The target was a CC_3452 family protein from Sphingomonadales, and the sequence used may be one domain of it: MEESFMLRAATLSLAFVAAPTFAQSYYHAEPEVQPAQARFLVRENIWRCDSRACQSARTAARPAIVCQTLVREVGRLRSFSVEGRAFAAEELESCNMRARQN

The binder was an antibody Fv, made of a heavy and a light variable domain, and it entered the first round with this sequence: VH: QVQLVQSGAEVKKPGASVKVSCRASGYTFTKGVISWVRQAPGQGLEWMGWIVPRTGVPDYSQKLQGRVTMTTDTSTNTVYMELRTLQSDDTAVYYCARIEIKYYGDDYSLRVDVWGQGTTVTVSS VL: DVVMTQSPLSLPVTLGQPASISCRSSQSLLRISGNTYLNWFQQGPGQSPRRLIYKASNRASGVPDRFSGSGSGTDFTLKISRVEAEDVGVYYCMQMSSVPVTFGGGTKVEIK

Modelled complex:
Amino acid sequence: MEESFMLRAATLSLAFVAAPTFAQSYYHAEPEVQPAQARFLVRENIWRCDSRACQSARTAARPAIVCQTLVREVGRLRSFSVEGRAFAAEELESCNMRARQN
Amino acid sequence: QVQLVQSGAEVKKPGASVKVSCRASGYTFTKGVISWVRQAPGQGLEWMGWIVPRTGVPDYSQKLQGRVTMTTDTSTNTVYMELRTLQSDDTAVYYCARIEIKYYGDDYSLRVDVWGQGTTVTVSS
Amino acid sequence: DVVMTQSPLSLPVTLGQPASISCRSSQSLLRISGNTYLNWFQQGPGQSPRRLIYKASNRASGVPDRFSGSGSGTDFTLKISRVEAEDVGVYYCMQMSSVPVTFGGGTKVEIK
């Protein structure tokens, strides 16, 4: 007895990915230009960046201040999120206005 | 005056753990960052990680990830560093140091301004 | 990780003469903010490190003006204009522009 549909289903093998062990992704930002440093301290916030995005844990500062401080270190952002909730376009524009001018 | 005062020397056997304390005084404990640095006998300085006392959030060196835990107690203005599964090459003087955050306008800068006196940890069988 | 290379490893000096210590980083330490977090420390025998220079060229409070720091990007220098007996010890550069924080191997200054 041959089950051709079952053979196709065998392609669904999934790798197990360990979940993060701590809340390093409270803030998520996508800089327009990739930062030169992959990990660095911005005031009290430790930021970790890869080719697309930067992340950090919750801090005592308000989200708007965190964003404004970050753009002075990494330049303008395409996006900024707090617990997965993205800044609206006006909030993001207000943050990006604090970026250093060249 | 700003001070960091560390706990006393420790002698441990391989496989044990050690917990070193660093008590801050002379400044607002929740300001700044506390870094831990160790120095094996006759060797240079090695960064272990740091912790932000305001949030309790640490960042560890990759070499020590999984063996080190840093915590804070804001009621006593104290930071702790615990190193587990000790081996003989963990024998070192362990220092805490404060990274001060200086603010001016929209900007800030960082500097290391105070070191603790050091805590000798000896790991021998 | 940023590798910090100091030279020389040993620096015998004559009292009253100048001394110069080099530190090189494997990557630029300049952050977009304009800050360069290159530090210099001195460690006397049996002592904790103590601050000398922060942000490459700024003398820490209480540090004698015979100490000066200079450099940018990847090349940095600590100078002592007139070495005094109390200046003996090991000098370390350290960067914290990038994580992990990394130290140079040290330069032992001793009176010859």

Residues are numbered sequentially along each chain as shown, not by an antibody scheme. The structures were modelled and the outcomes computed; nothing here was measured, so every statement about binding is a prediction.

The modelled site on the target combined a strand segment (R39, F40, L41, V42, I46 and R48) with helical residues (among them T69, V71, R72, E73, V74, R98 and A99) and the loops beside them. It was rich in arginine, with E44 and E73 as acidic points and F40, L41, V42 and I46 as apolar ones. In the starting design, heavy W50 and L110 lay against target L41, heavy D59 formed salt bridges with target R39 and R48, and heavy Y108 covered V42 and R43 while hydrogen-bonding to E73. The light chain approached through R31, I32 and S33 in CDR-L1 and through S98 and V99 in CDR-L3. The best design at any point is called the parent, and each round was compared with it.

The first round made the change T55N in heavy CDR-H2. T55 had only slight contact with target R58 and T59. In the T55N variant, the binder's hold on the target was predicted to be unchanged, and the parent stayed as it was. N55 made a hydrogen bond to the backbone of R58, and heavy V52 gained contact with I46. One polar contact at the edge of the site probably added too little to register.

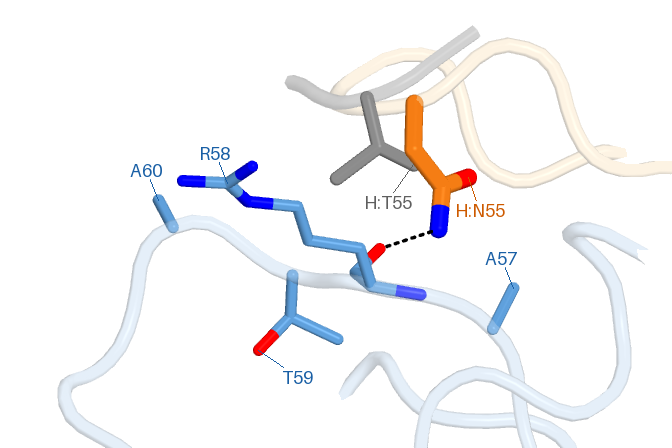
Heavy T55N, with the old side chain in gray, the new one in orange and target residues A57, R58, T59 and A60 in blue. These views use one predicted model apiece and draw its polar contacts as dashes; the discussion ignores those that don't recur across predictions.

The second round made the change R31E in light CDR-L1. R31 lay against target F40, hydrogen-bonded to the backbone of L41 and formed a salt bridge with E73. Introduced into the parent, R31E was predicted to produce a large loss in binding, and it was not carried forward. E31 placed a negative charge near the negative E73, and light V99 lost its contact with F40. Repulsion in place of a salt bridge is the likely reason.

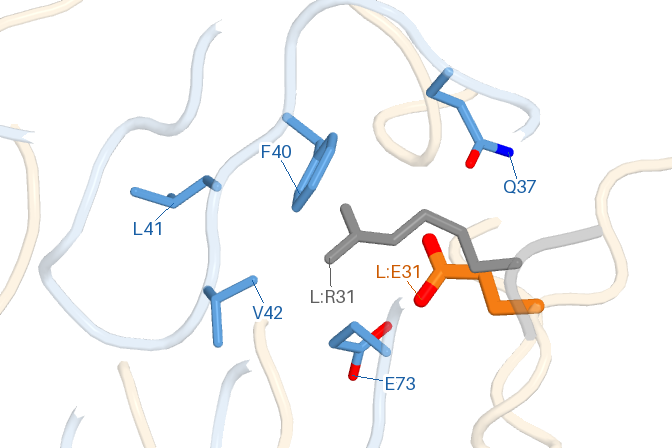
Light R31E beside target residues Q37, F40, L41, V42 and E73.

The third round joined two changes, heavy D107T in CDR-H3 and light I32R in CDR-L1. D107 formed salt bridges with target R72 and R100, while I32 lay against E73 and V74. For D107T/I32R, predicted binding improved plainly relative to the parent, and the pair became the new parent. T107 kept only a faint contact with R72, whereas R32 covered E73, V74 and also G75. Heavy D106 gained a salt bridge with R72, and the backbone of heavy Y60 gained a hydrogen bond to R39. Because the changes came together, the gain cannot be assigned to either; the loss of D107's salt bridges was evidently tolerable in this pairing.

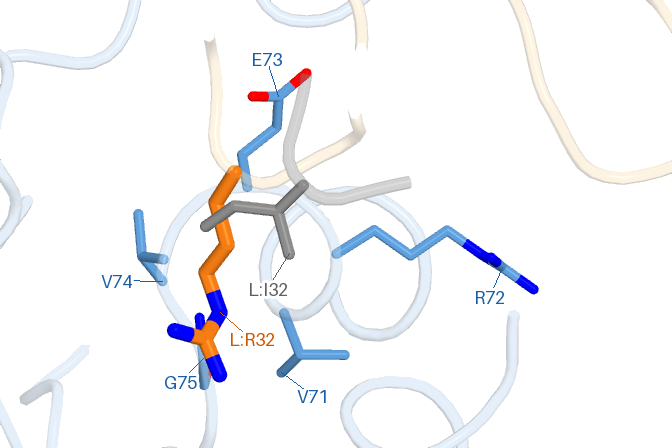
Light I32R, one of the round's two changes, beside target residues V71, R72, E73, V74 and G75.

The fourth round made the change S97N in light CDR-L3, where S97 only grazed target Q37 and F40. In the S97N variant, the binder's hold on the target was predicted to be stronger, by a plain margin, and N97 was carried forward. The new side chain touched the same two residues just as lightly. Elsewhere, heavy Y103 gained a hydrogen bond to E44, light R31 gained contact with E73 and heavy V57 with A57, while heavy V52 lost E44. The contacts at position 97 do not explain the gain.

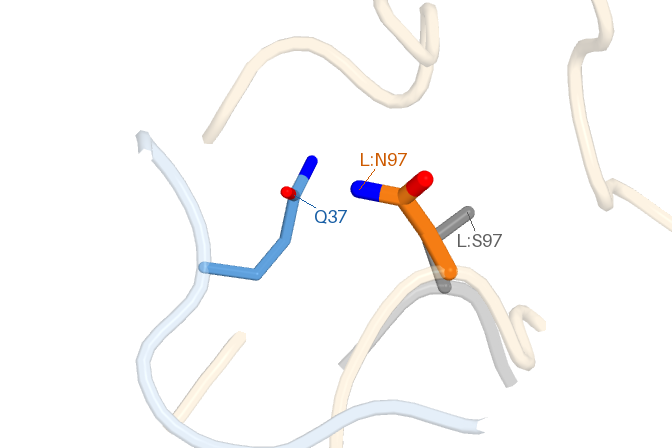
Light S97N beside target residue Q37.

The fifth round returned to light R31, this time with the change R31K. In the parent, R31 lay against target F40 and E73, hydrogen-bonded to the backbone of L41 and formed a salt bridge with E73. Introduced into the parent, R31K was predicted to produce a large loss in binding, and the parent was kept. K31 held its contact and salt bridge with E73, but the contacts with F40 and L41 were gone, as was a hydrogen bond from light R32 to the backbone of V71. Positive charge alone was apparently not enough here; arginine's larger, multiply hydrogen-bonding head group probably mattered too.

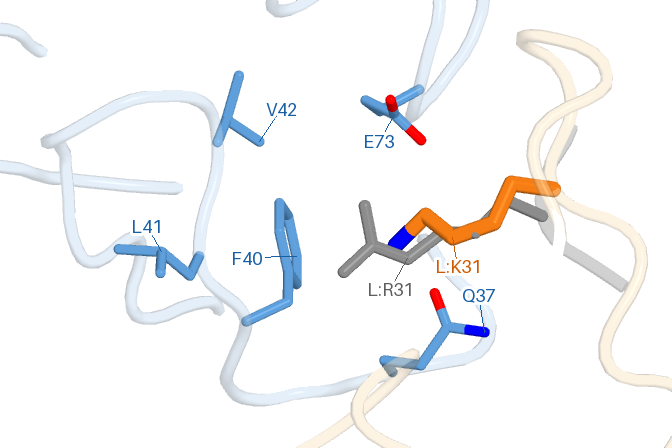
Light R31K beside target residues Q37, F40, L41, V42 and E73.

The sixth round made the change V99A in light CDR-L3. V99 lay against target R39 and shared a backbone-to-backbone hydrogen bond with it. For V99A, predicted binding improved plainly relative to the parent, and A99 was carried forward. Both contacts with R39 survived, and heavy V52 regained its contact with E44. The smaller side chain may simply have fitted better, though the contacts do not show why.

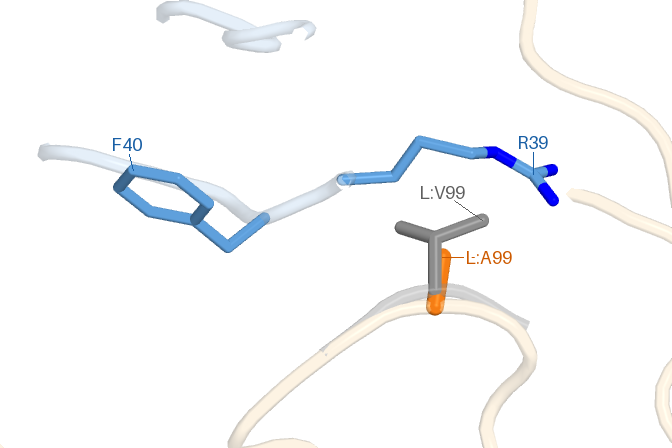
Light V99A beside target residues R39 and F40.

The seventh round joined two heavy CDR-H3 changes, Y103E and V112T. Y103 lay against target R43 and hydrogen-bonded to E44; V112 had no steady contact with the target. In the Y103E/V112T variant, the binder's hold on the target was predicted to be unchanged, and the parent remained. E103 kept its contact with R43 and added a salt bridge to it, but gave up the bond to E44. T112 still touched nothing steadily. The new salt bridge plausibly offset the lost hydrogen bond.

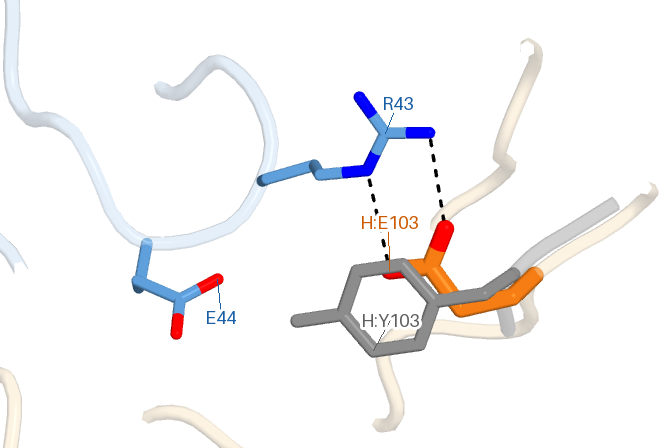
Heavy Y103E, one of the round's two changes, beside target residues R43 and E44.

The eighth round made the change Y103E alone, replacing the same contacts with R43 and E44. Introduced into the parent, it was predicted to produce no net change in binding, and the parent was kept. E103 again exchanged the hydrogen bond with E44 for a salt bridge with R43. Heavy R54 gained a salt bridge with E44, while light R32 lost its bond to the backbone of V71. The matching results fit the same trade at position 103 and suggest that V112T had added little.

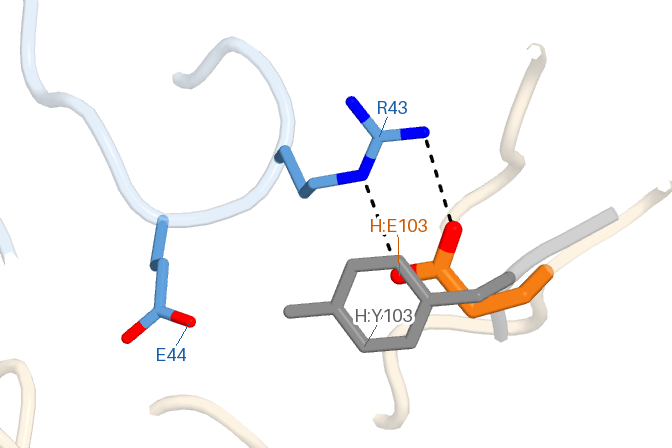
Heavy Y103E as a single change, beside target residues R43 and E44.

The ninth round joined D59E in heavy CDR-H2 with I101T in heavy CDR-H3. D59 formed salt bridges with target R39 and R48 and lay against I46; I101 lay against R43 and E44. For D59E/I101T, predicted binding deteriorated plainly relative to the parent, which was retained. E59 kept the salt bridge with R39 but not the one with R48. T101 touched L41 and R43 and hydrogen-bonded to the backbone of R43, but lost E44. Heavy D106 also lost its salt bridge with R98, and heavy Y108 its bond to E73. The damage was spread too widely to blame one change.

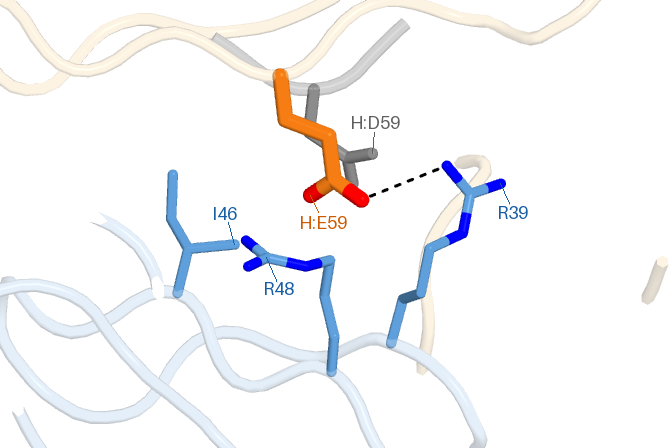
Heavy D59E, one of the round's two changes, beside target residues R39, I46 and R48.

The tenth round joined two heavy CDR-H2 changes, T55R and D59E. T55 made slight contact with target R58 and T59, and D59 held its salt bridges with R39 and R48. In the T55R/D59E variant, the binder's hold on the target was predicted to be unchanged, so the parent stood. R55 put a positive charge near the positive R58, while E59 kept both salt bridges and the contact with I46. Keeping the acid's charge between the two arginines probably helped to preserve binding, although the pairing hides any small opposing effects.

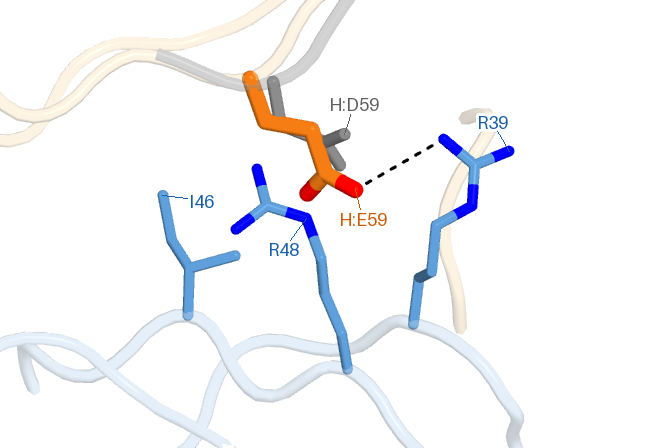
Heavy D59E, one of the round's two changes, beside target residues R39, I46 and R48.

The eleventh round made the change R111E in heavy CDR-H3, where R111 had no steady contact with the target. Introduced into the parent, R111E was predicted to produce no net change in binding, and it was not carried forward. E111 made no steady contact either, though heavy R54 gained a salt bridge with E44. Even a reversed charge probably matters little this far from the target's surface.

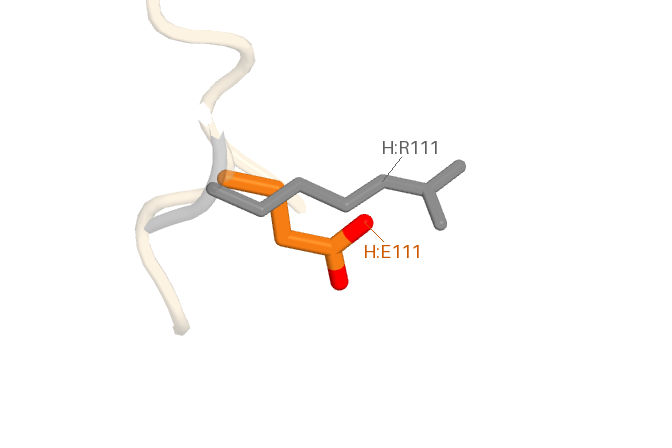
Heavy R111E, with no target residue close enough to be drawn.

The twelfth round made the change D106N in heavy CDR-H3. D106 formed salt bridges with target R72 and R98. For D106N, predicted binding persisted unchanged relative to the parent, which was kept. N106 lost both salt bridges and only brushed the two arginines. The inference is that these salt bridges contributed little net binding, perhaps because charged groups must give up water to form them.

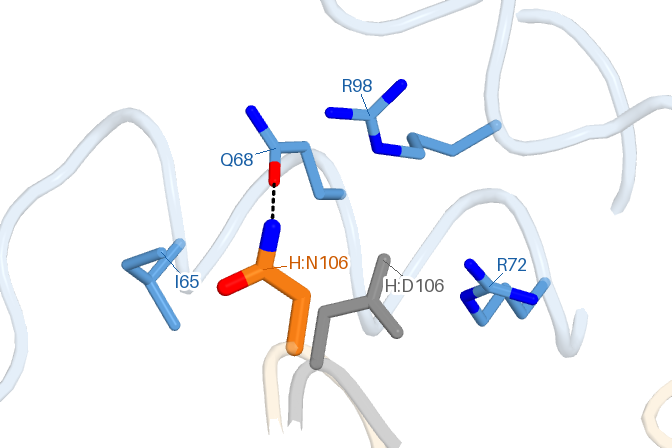
Heavy D106N beside target residues I65, Q68, R72 and R98.

The thirteenth round made the change I101L in heavy CDR-H3, where I101 lay against target R43 and E44. In the I101L variant, the binder's hold on the target was predicted to be unchanged, and the parent stayed. L101 touched the same two residues. Heavy R54 gained a salt bridge with E44, and light R32 lost its bond to the backbone of V71. Leucine and isoleucine are alike in size and apolarity, which probably explains the result.

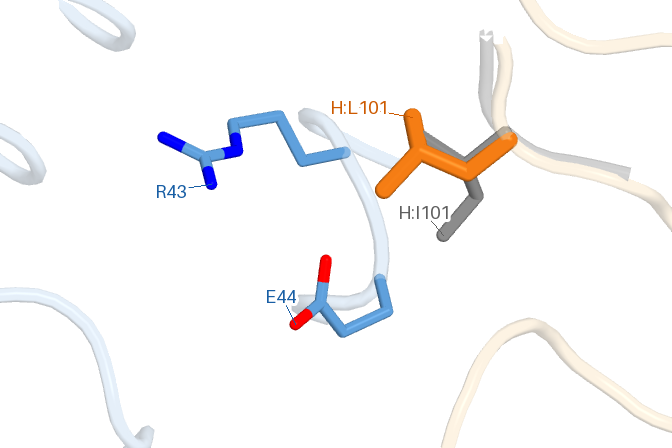
Heavy I101L beside target residues R43 and E44.

The fourteenth round made the change S98G in light CDR-L3, where S98 lay against target Q37. Introduced into the parent, S98G was predicted to produce no net change in binding, and the parent was kept. G98 had only faint contact with Q37, R39 and F40. Light R31 lost its contact with F40 and light R32 its bond to V71, while heavy R54 gained a salt bridge with E44. The small serine side chain probably had little to lose.

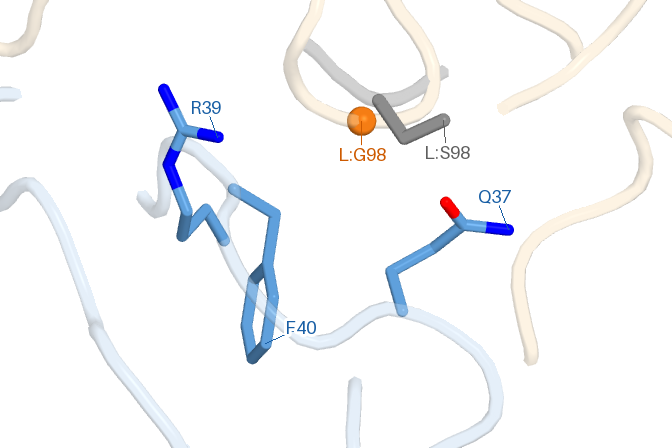
Light S98G beside target residues Q37, R39 and F40.

The fifteenth round made the change Y108L in heavy CDR-H3. Y108 lay against target V42, R43 and T69 and hydrogen-bonded to E73. For Y108L, predicted binding deteriorated plainly relative to the parent, which was retained. L108 still covered V42 and R43 but lost T69 and the bond to E73. New contacts elsewhere, including a salt bridge between heavy R54 and E44, did not make up for this. Leucine is apolar and cannot replace tyrosine's hydrogen bond, a likely part of the cost.

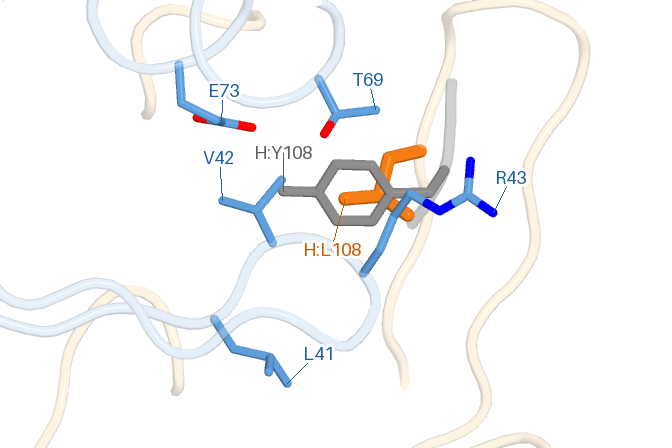
Heavy Y108L beside target residues L41, V42, R43, T69 and E73.

The sixteenth round made the change R32L in light CDR-L1. R32 hydrogen-bonded to the backbones of target V71 and A99 and lay against E73, V74, G75 and Q101. In the R32L variant, the binder's hold on the target was predicted to be unchanged, and the parent was kept. L32 touched only E73 and V74. Its apolar contact there may have balanced the lost hydrogen bonds, so arginine did not appear essential at this position.

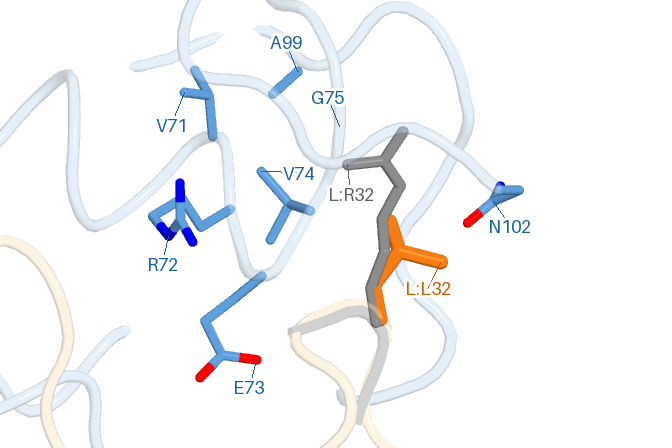
Light R32L beside target residues V71, R72, E73, V74, G75, A99 and N102.

The overall best was therefore the parent set in the sixth round, which carried heavy D107T with light I32R, S97N and V99A and was predicted to bind far better than the starting design: VH: QVQLVQSGAEVKKPGASVKVSCRASGYTFTKGVISWVRQAPGQGLEWMGWIVPRTGVPDYSQKLQGRVTMTTDTSTNTVYMELRTLQSDDTAVYYCARIEIKYYGDTYSLRVDVWGQGTTVTVSS VL: DVVMTQSPLSLPVTLGQPASISCRSSQSLLRRSGNTYLNWFQQGPGQSPRRLIYKASNRASGVPDRFSGSGSGTDFTLKISRVEAEDVGVYYCMQMNSAPVTFGGGTKVEIK

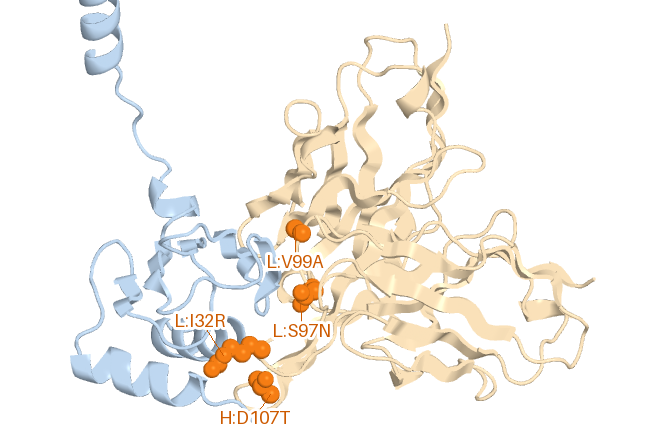
The whole final complex, with the target in pale blue, the binder in pale orange and the side chains that differ from the start as orange spheres.

Taken together, the predictions favored a binder that answered the target's mixed surface with a few well-matched side chains. Light position 31 was the most demanding: it wanted arginine, which could pair with E73 and also hydrogen-bond to the backbone of L41. Glutamate brought the wrong charge, and lysine kept the charge but not the other contacts. Heavy position 108 favored tyrosine, which combined cover over V42 and R43 with a hydrogen bond to E73. Heavy position 59 called for an acid facing R39 and R48. Aspartate served throughout, and glutamate was tolerated in one pairing but appeared in a losing one, so its own effect remains open.

Heavy position 101 accepted either isoleucine or leucine against R43 and E44; threonine is best avoided there, with the reservation that it was tried only alongside D59E. In light CDR-L3, alanine was preferred to valine at position 99 and asparagine to serine at 97, although the contacts explained neither preference well. Other positions were forgiving. Heavy 103 took tyrosine or glutamate, heavy 106 aspartate or asparagine, light 98 serine or glycine, and light 32 arginine or leucine. The replacement of heavy D107 by threonine was favorable only as part of a pair. The predictions thus advise against putting acid beside E73 or giving up the tyrosine at heavy 108, and against assuming that every added salt bridge or hydrogen bond will strengthen binding.